Target, a translation initiation factor from the FCB group (possibly a single domain of it): MSKRQSTGEGWSLTTEDFEEPDDEVVSRPPEDQHIRIRKEKRKKGKVVTIVGDVILAKPDMKDLARALRDALGVGGTAREEFIELQGDCQDRARAWLEKNGWRLR

Starting antibody Fv: VH: QVQLVQSGAEVKKPGASVKVSCKASGYIFKFSPITWVRQAPGQGLEWMGWIYPINGKTNYAQRLQGRVTMTTDTSTSTAYMELRSLRSDDTAVYYCARYIRVVASGNVAYDQPWGQGTLVTVSS VL: DIQMTQSPSSLSASVGDRVTITCRASQSIDKYLNWYQQKPGKAPKLLISAASILQSGVPSRFSGSGSGTDFTLTISSLQPDDFATYYCQQFYSDPFTFGQGTKLEIK

This is the structural model for those sequences.
């Protein structure tokens, strides 16, 4: 049973900080994911690699992003449903994820 | 570098319990099950069960049901195997191993790497 | 439970020999069989997964084949470093049982 209703820690009730009642994402095991990897072009000729369709709770997403950054030697950022990695590292990201048990599409 | 480092050897009397630890490093601990396997002196490998840290689920060998408990502590990346009501035939080296399933290769699974092993001697 | 029977239980061979070790499952396990090498006093080491997939860092003289119930591990040219006990393990269904092992000794 989720404790989402217990977020009554006395947080501010200003409209700016209002969050919908949270059915916090439950992390799926790596073997139950359907991760999609793609390249995106950005301004000034920059390229990023998107590790998308990731179903992980926020702390777990951050841990995966850190593991990818460390393994691939690139910068990156965890987002709500994907991880953004600097540069075109699609093949390396795919290889690392598969080797570590992450299911890809 | 993925490593599993186990606690040291133990000597126990029949009827006691033992709890072996397995500290993991080099990967995201909660995302791989830990398998436990034992090997009596001069004998083959015996699968004991697994625990998946992500959700605490376990699956134990039927022979050990009721006597074995596997747990994890994700804050320390450590798995534990406790065996109760020890008998002399529980004397063995106890191993932990990282379980990996690779769906892209046709749903292949295996245990690698393994910890260095923990000798538990049960003397009557 | 699925029973895994290895053959032979022990084997003596010379450096340079071709060595074949077999593993038979009591029911079909498709390709879900792994081979491990274990040297005295050490933990097992994965050699081959899914009957035939050679693991990284394992010498190419090792190979595996088979599906269903009959599987083989082959060492094409035996080296001194290959003295060990070899185990098969099925990953088809719980409990993930091991074969009883094959001890490989040099003549």
């Amino acid at each position: 049973m989720s404790k989402r209703q217990s977020t009554g820690e006395g947080w501010s009730l200003t409209t700016e900080d209002f969050e919908e009642p949270d059915d916090e994402v439950v992390s799926r095991p790596p073997e139950d994911q359907h991760i999609r990897i793609r390249k995106e072009k950005r301004k000034k000729g920059k390229v990023v690699t998107i590790v998308g369709d990731v179903i992980l709770a926020k702390p777990d997403m951050k841990d995966l992003a850190r593991a990818l950054r460390d393994a691939l030697g690139v910068g990156g950022t965890a987002r709500e449903e994907f991880i953004e990695l600097q540069g075109d590292c699609q093949d390396r990201a795919r290889a690392w994820l598969e080797k570590n048990g992450w299911r890809l599409r | 570098q993925v490593q599993l480092v186990q606690s040291g050897a133990e000597v126990k009397k029949p009827g006691a319990s033992v709890k072996v630890s397995c500290k993991a490093s080099g990967y995201i601990f909660k995302f791989s099950p830990i398998t436990w396997v034992r090997q009596a002196p001069g004998q083959g490998l015996e699968w004991m069960g697994w625990i998946y840290p992500i959700n605490g689920k376990t699956n134990y060998a039927q022979r050990l049901q009721g006597r074995v408990t596997m747990t994890t502590d994700t804050s320390t990346s450590t798995a534990y195997m406790e065996l109760r009501s020890l008998r002399s035939d529980d004397t063995a080296v106890y191993y932990c191993a990282r379980y990996i399933r690779v769906v892209a290769s046709g749903n292949v699974a295996y245990d690698q790497p393994w910890g260095q092993g923990t000798l538990v001697t049960v003397s009557s | 439970d699925i029973q895994m029977t290895q053959s032979p239980s022990s084997l003596s061979a010379s450096v340079g020999d071709r060595v074949t070790i077999t593993c038979r499952a009591s029911q079909s396990i498709d390709k879900y069989l792994n081979w491990y090498q274990q040297k005295p006093g050490k933990a097992p080491k994965l050699l081959i997964s899914a009957a035939s997939i050679l693991q990284s860092g394992v010498p190419s003289r090792f190979s595996g084949s088979g599906s269903g119930t009959d599987f083989t591990l082959t060492i094409s040219s035996l080296q001194p470093d290959d003295f060990a006990t070899y185990y098969c393990q099925q990953f088809y269904s719980d409990p993930f049982t091991f074969g009883q092992g094959t001890k490989l000794e040099i003549k």

The site combines target loops (Ser27 to Glu31, Leu56, Gly101 to Arg103) with helical positions (Asp60, Asp63, Leu64, Ala67, Glu98 to Asn100). Binder residues are marked HC or LC for heavy or light chain, and unmarked residues are the target's. Numbering runs sequentially along each chain. All structures and binding effects are computed, and none has been tested experimentally.

## Round 1

HC Lys30→Arg in CDR-H1 comes with HC Tyr99→Thr in CDR-H3. The lysine forms a salt bridge with Asp60, while the tyrosine has no steady target contact. The pair is predicted to boost affinity and becomes the incumbent.

Arginine keeps the bridge, and threonine makes no lasting contact. HC Ile28 loses Leu64 and Ala67, and HC Arg98 loses its hydrogen bond to Asn100, so the contacts do not explain the gain.

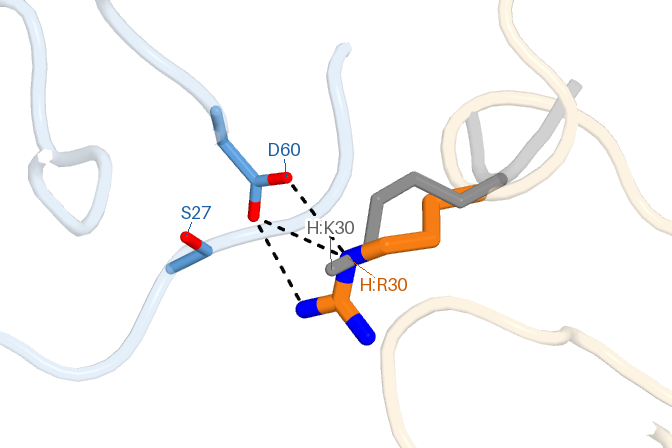
HC Lys30→Arg near Ser27 and Asp60, with the old side chain gray, the new one orange and target residues blue. Here and below, any dashes link polar atoms that lie close in one sampled model; the discussion ignores those that don't recur across predictions.

## Round 2

HC Arg30→Lys restores the original partner of Asp60, and HC Val103→Ile enlarges a CDR-H3 residue lying against Glu31 and Arg103. In predicted binding, the advantage goes to the incumbent.

Both positions keep their partners, but HC Arg101 leaves Glu31. Lysine may bridge less well, or isoleucine may crowd the loop.

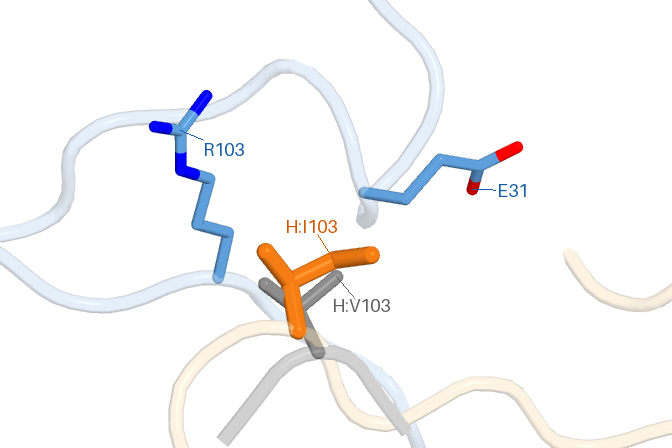
HC Val103→Ile beside Glu31 and Arg103.

## Round 3

HC Phe31→Leu is paired with HC Val102→Met. The CDR-H1 ring sits among Pro30, Leu56, Asp60 and Trp102, while the CDR-H3 valine only grazes Glu98 and Lys99. Together the substitutions strongly disfavor modeled binding.

The binder adopts a different pose, with methionine against Gly101 and leucine reaching only Pro30. Leucine is hydrophobic too, but probably lacks the breadth to span this patch.

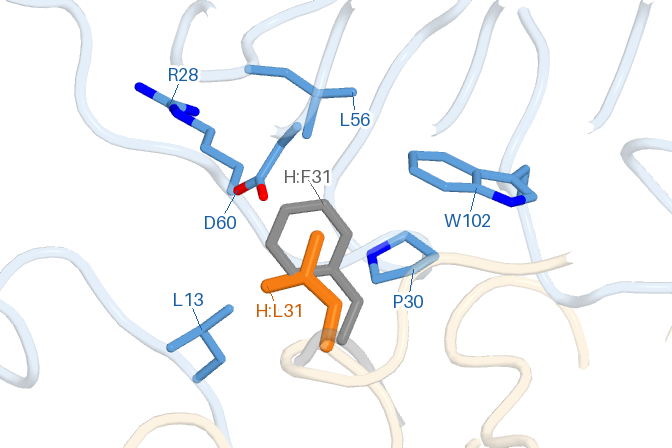
HC Phe31→Leu near Pro30, Leu56, Asp60 and Trp102, with the old binder laid onto the new pose.

## Round 4

HC Ile28→His changes a CDR-H1 residue resting on Asp63. The predicted outcome for target engagement is a large loss.

In a shifted pose, histidine touches Asp63 and Ala67, HC Phe31 gains Leu64, and HC Val103 gains Gly101. The added contacts do not account for the loss, though a polar ring may suit this helix face less than an aliphatic group.

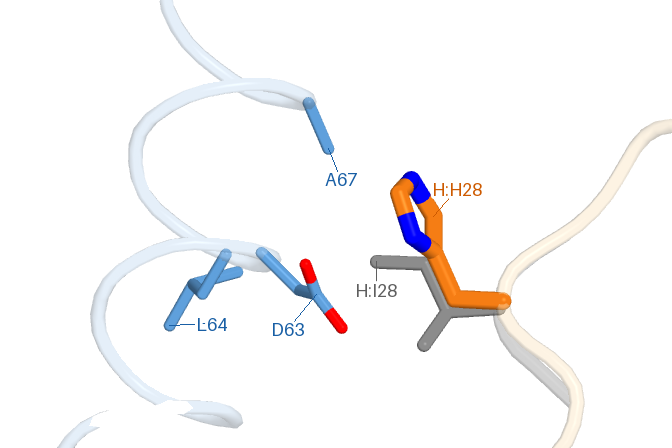
HC Ile28→His beside Asp63, Leu64 and Ala67.

## Round 5

HC Arg30→Phe replaces the charge paired with Asp60. HC Tyr52→Ile replaces a CDR-H2 ring that lies on Pro29 and Glu31 and hydrogen-bonds to the latter. The complex is predicted to be far looser than the incumbent's.

No reliable pose emerges. Neither new side chain can donate a hydrogen bond to a carboxylate, so two polar anchors are probably lost at once.

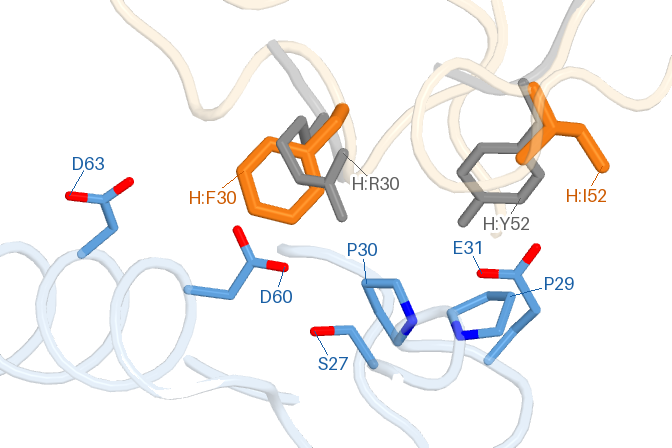
HC Arg30→Phe and HC Tyr52→Ile near Pro29, Glu31 and Asp60, with the variant laid onto the earlier design's pose.

## Round 6

LC Tyr92→Asn alters a CDR-L3 residue with no persistent target contact. The substitution raises predicted affinity and joins the incumbent.

Asparagine also stays clear of the target, although the pose shifts. The benefit belongs to this substitution and is presumably indirect, perhaps acting through the neighboring loops.

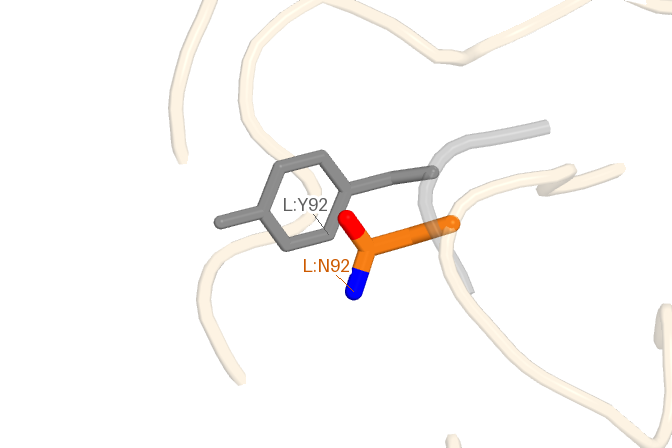
LC Tyr92→Asn, with no target residue close enough to draw.

## Round 7

HC Tyr52→Trp enlarges the ring on Pro29 and Glu31, and HC Val103→Ile adds bulk beside Glu31 and Arg103. Modeled binding gives the incumbent a wide advantage.

Tryptophan adds Pro30 but loses the hydrogen bond to Glu31. Isoleucine trades Arg103 for Gly101 and makes a backbone hydrogen bond with Glu98. As the pose shifts, HC Ile100 leaves Asn100, HC Arg101 leaves Glu31, and HC Ala104 leaves Glu98. The extra bulk may unseat CDR-H3.

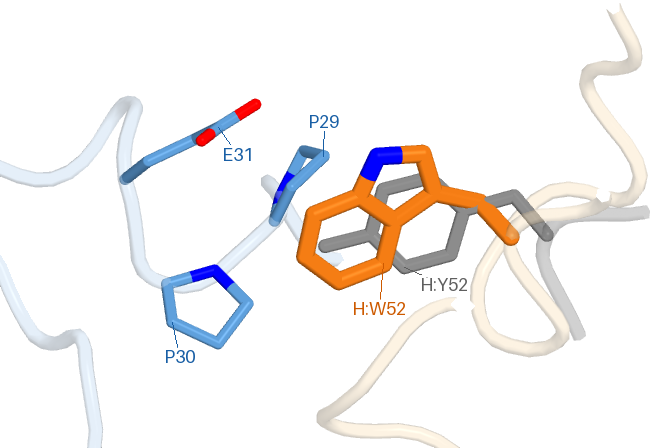
HC Tyr52→Trp beside Pro29, Pro30 and Glu31.

## Round 8

Within CDR-H3, HC Arg101→Phe changes a residue lying against Glu31, and HC Val102→Ala trims one that brushes Glu98 and Lys99. The combination is predicted to disfavor binding heavily.

The pose moves, phenylalanine still meets Glu31, and alanine has no steady contact. HC Arg98 regains its hydrogen bond to Asn100. Losing a positive charge beside acidic Glu31 is a plausible cost, though the smaller alanine may contribute.

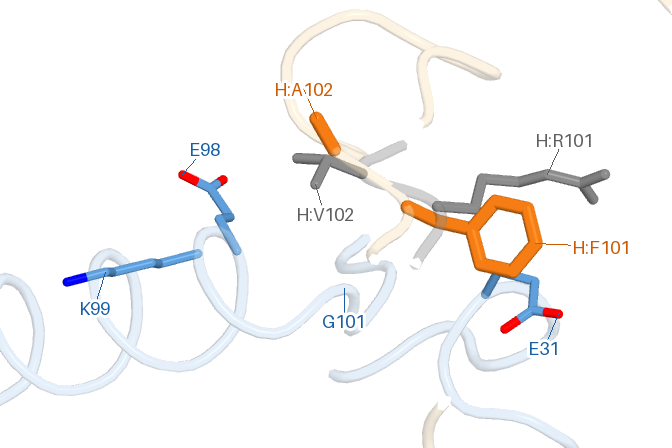
HC Arg101→Phe and HC Val102→Ala near Glu31, Glu98 and Lys99.

## Round 9

HC Ile28→Phe puts a ring at the Asp63 contact, while HC Phe31→Gly removes the one among Pro30, Leu56, Asp60 and Trp102. The computed result is a severe loss of engagement.

The variant cannot be placed with confidence. Glycine would leave the hydrophobic patch uncovered, and a ring three positions away apparently cannot compensate.

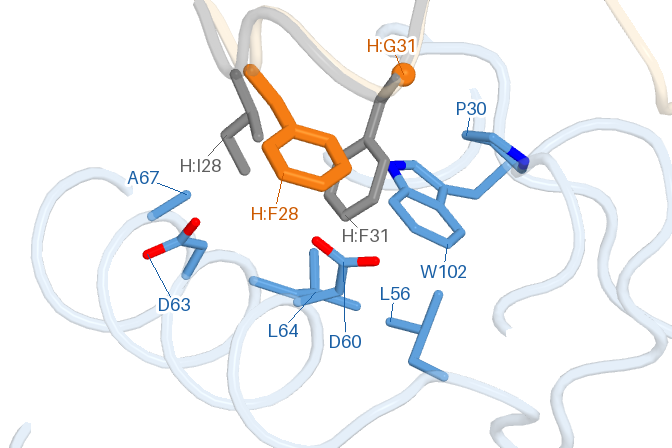
HC Ile28→Phe and HC Phe31→Gly near Leu56, Asp63 and Trp102, with the variant laid onto the earlier design's pose.

## Round 10

HC Phe31→Leu returns at the Leu56 and Trp102 patch, now with HC Ile100→Val, which shortens a CDR-H3 residue resting on Asn100. The modeled complex is likely much looser than the incumbent's.

Leucine again reaches only Pro30, and valine just skims Asn100 and Gly101. The shifted pose brings HC Ile28 to Leu64 and Trp102 and HC Trp50 to Trp11, but HC Tyr52 loses Pro29 and Glu31. The repeat of round 3's pattern points toward the missing phenylalanine.

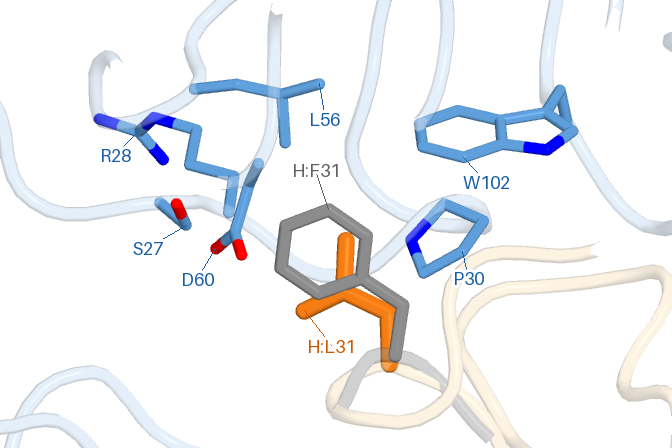
HC Phe31→Leu near Pro30, Leu56 and Trp102, with the old binder laid onto the new pose.

## Round 11

HC Tyr52→Phe deletes the hydroxyl from the ring hydrogen-bonded to Glu31, and HC Ala104→Leu enlarges a CDR-H3 residue touching Glu98. These substitutions sharply compromise predicted affinity.

Both keep their neighbors in a shifted pose, but the hydrogen bond is gone. The hydroxyl probably matters, although leucine may also fit poorly against Glu98.

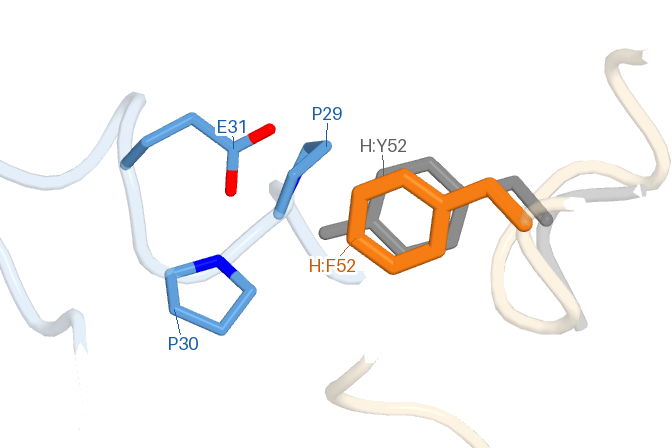
HC Tyr52→Phe beside Pro29, Pro30 and Glu31.

## Round 12

HC Arg30→Glu reverses the charge facing Asp60, and HC Phe31→His changes the ring on Pro30, Leu56, Asp60 and Trp102. The incumbent leads by a large margin in predicted binding.

Modeling yields no trustworthy pose. Glutamate would be expected to repel Asp60, and histidine is smaller and more polar than the ring it replaces.

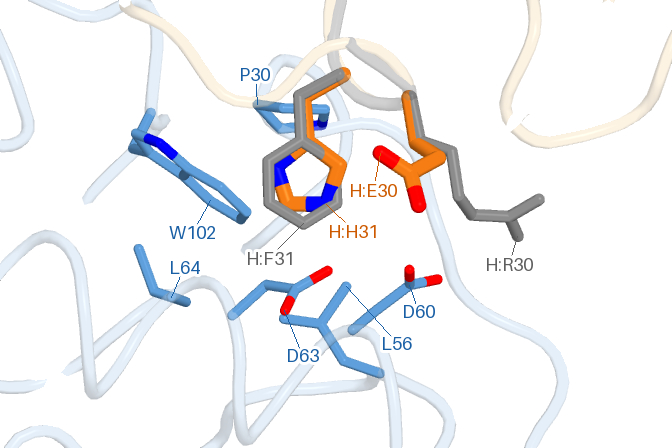
HC Arg30→Glu and HC Phe31→His near Leu56, Asp60 and Trp102, with the variant laid onto the earlier design's pose.

## Round 13

HC Phe31→Tyr adds a hydroxyl at the Leu56 and Trp102 patch, while HC Arg101→Pro replaces a side chain contacting Glu31. The pair is strongly unfavorable to modeled binding.

The pose is uncertain. The hydroxyl may be hard to accommodate, or proline may remove a useful charge and distort CDR-H3.

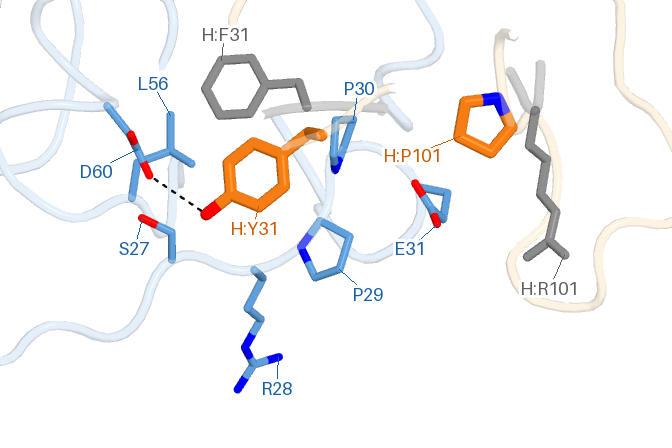
HC Phe31→Tyr and HC Arg101→Pro near Pro30, Glu31, Leu56 and Asp60.

## Round 14

HC Val102→Ile extends the residue grazing Glu98 and Lys99, and HC Val103→Pro changes its neighbor on Glu31 and Arg103. Predicted engagement improves, and this variant becomes the incumbent.

Both keep their partners and add Gly101, with isoleucine's contacts remaining light. Proline may stiffen the loop in a shape that fits, though the two contributions cannot be separated.

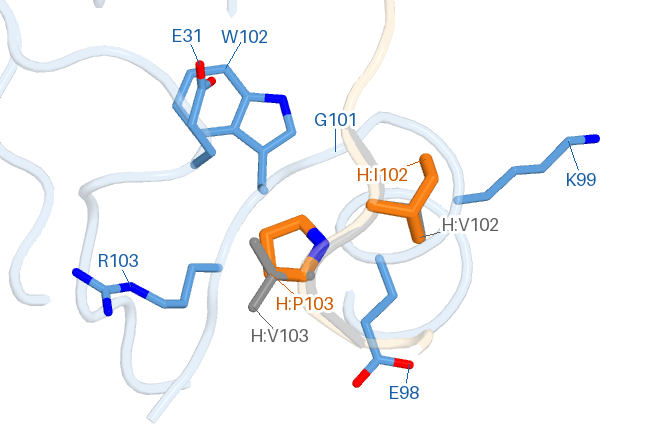
HC Val102→Ile and HC Val103→Pro near Glu31, Glu98, Gly101 and Arg103.

## Round 15

HC Phe31→Asn and HC Tyr52→Ser replace the rings covering the Leu56 and Trp102 patch and the Pro29 and Glu31 loop, respectively. The complex is expected to be far looser than the incumbent's.

No dependable pose is found. Small polar side chains probably cannot supply the broad packing surface of these rings.

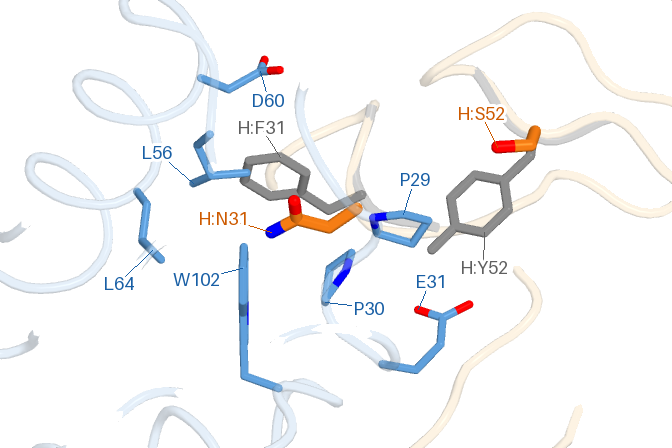
HC Phe31→Asn and HC Tyr52→Ser near Pro29, Glu31, Leu56 and Trp102, with the variant laid onto the earlier design's pose.

## Round 16

HC Ile54→Asn changes a CDR-H2 residue seated on Ser27 and Pro29. The substitution greatly reduces predicted affinity.

Asparagine holds no steady contact, and the pose shifts. HC Arg30 no longer packs against Asp60, HC Phe31 exchanges Leu56 and Asp60 for Ser27, and HC Ile28 gains Asp60 and Trp102. Nonpolar packing on Pro29 seems to help position CDR-H1 as well.

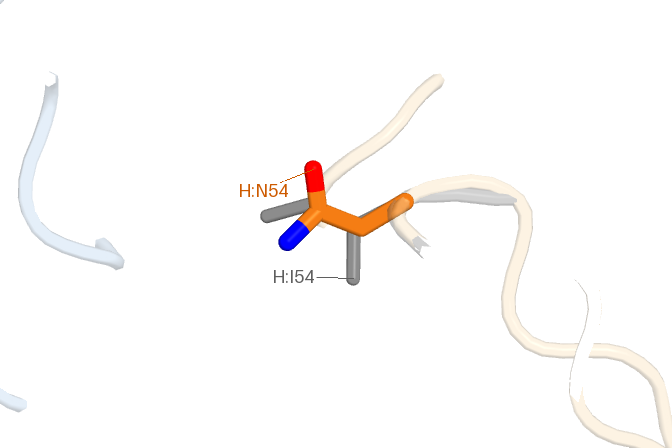
HC Ile54→Asn, with the old binder laid onto the new pose and no target residue close enough to draw.

## Round 17

HC Tyr52→Val shrinks the residue on Pro29 and Glu31, and HC Ala104→Arg places a positive charge at the Glu98 contact. Computed binding favors the incumbent by far.

The pose shifts and valine meets Trp11 instead. Arginine hydrogen-bonds to the Leu104 backbone but lies against Arg103, where like charges probably repel. HC Ile54 leaves Ser27 and Pro29, and HC Arg30 stops packing against Asp60. HC Ile28 gains Asp60 and Trp102, and HC Arg98 bonds to Asn100, apparently without compensating.

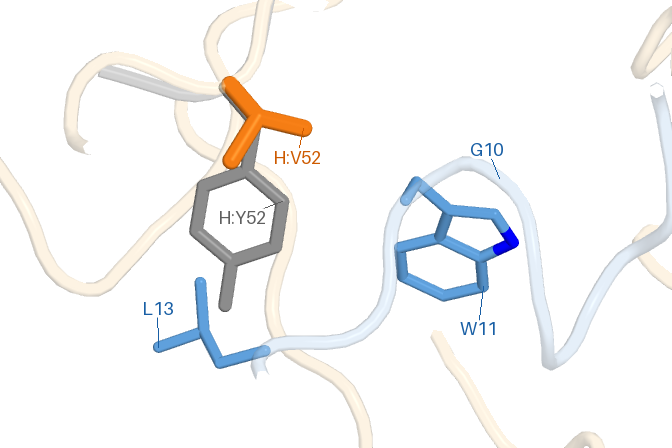
HC Tyr52→Val near Gly10, Trp11 and Leu13, with the old binder laid onto the new pose.

## What the target wants

The best design is the round 14 variant, carrying HC Lys30→Arg, HC Tyr99→Thr, HC Val102→Ile, HC Val103→Pro and LC Tyr92→Asn. Its interface is modeled with confidence, and it is predicted to bind far better than the start.

Final sequence: VH: QVQLVQSGAEVKKPGASVKVSCKASGYIFRFSPITWVRQAPGQGLEWMGWIYPINGKTNYAQRLQGRVTMTTDTSTSTAYMELRSLRSDDTAVYYCARTIRIPASGNVAYDQPWGQGTLVTVSS VL: DIQMTQSPSSLSASVGDRVTITCRASQSIDKYLNWYQQKPGKAPKLLISAASILQSGVPSRFSGSGSGTDFTLTISSLQPDDFATYYCQQFNSDPFTFGQGTKLEIK

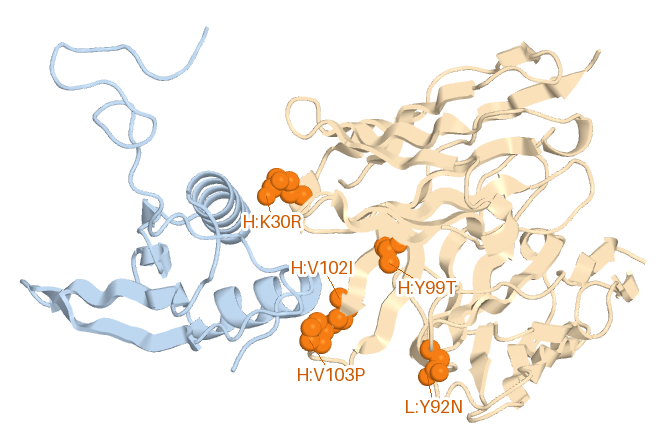
The final complex, with the target pale blue, the binder pale orange and side chains that differ from the start as orange spheres.

The predictions favor a heavy-chain interface built around two rings: HC Phe31 across Pro30, Leu56, Asp60 and Trp102, and HC Tyr52 on Pro29, hydrogen-bonded to Glu31. Every variant replacing either fares far worse, though each also carries a second substitution. Single substitutions support aliphatic over polar side chains at HC Ile28, against Asp63 and Ala67, and HC Ile54, against Ser27 and Pro29.

Paired changes suggest keeping positive charge at HC Arg30 for Asp60 and HC Arg101 for Glu31. The rest of CDR-H3 does best with nonpolar residues: HC Ile100 on Asn100, HC Ile102 beside HC Pro103 at Gly101, and a small HC Ala104 on Glu98. Positions without direct contact can also matter, as LC Asn92 shows.

The models argue against shrinking the rings, dropping the tyrosine hydroxyl, adding bulk at HC position 104, or placing like charges beside Asp60 or Arg103. New contacts gained through a shifted pose are not, by themselves, a sign of better predicted binding.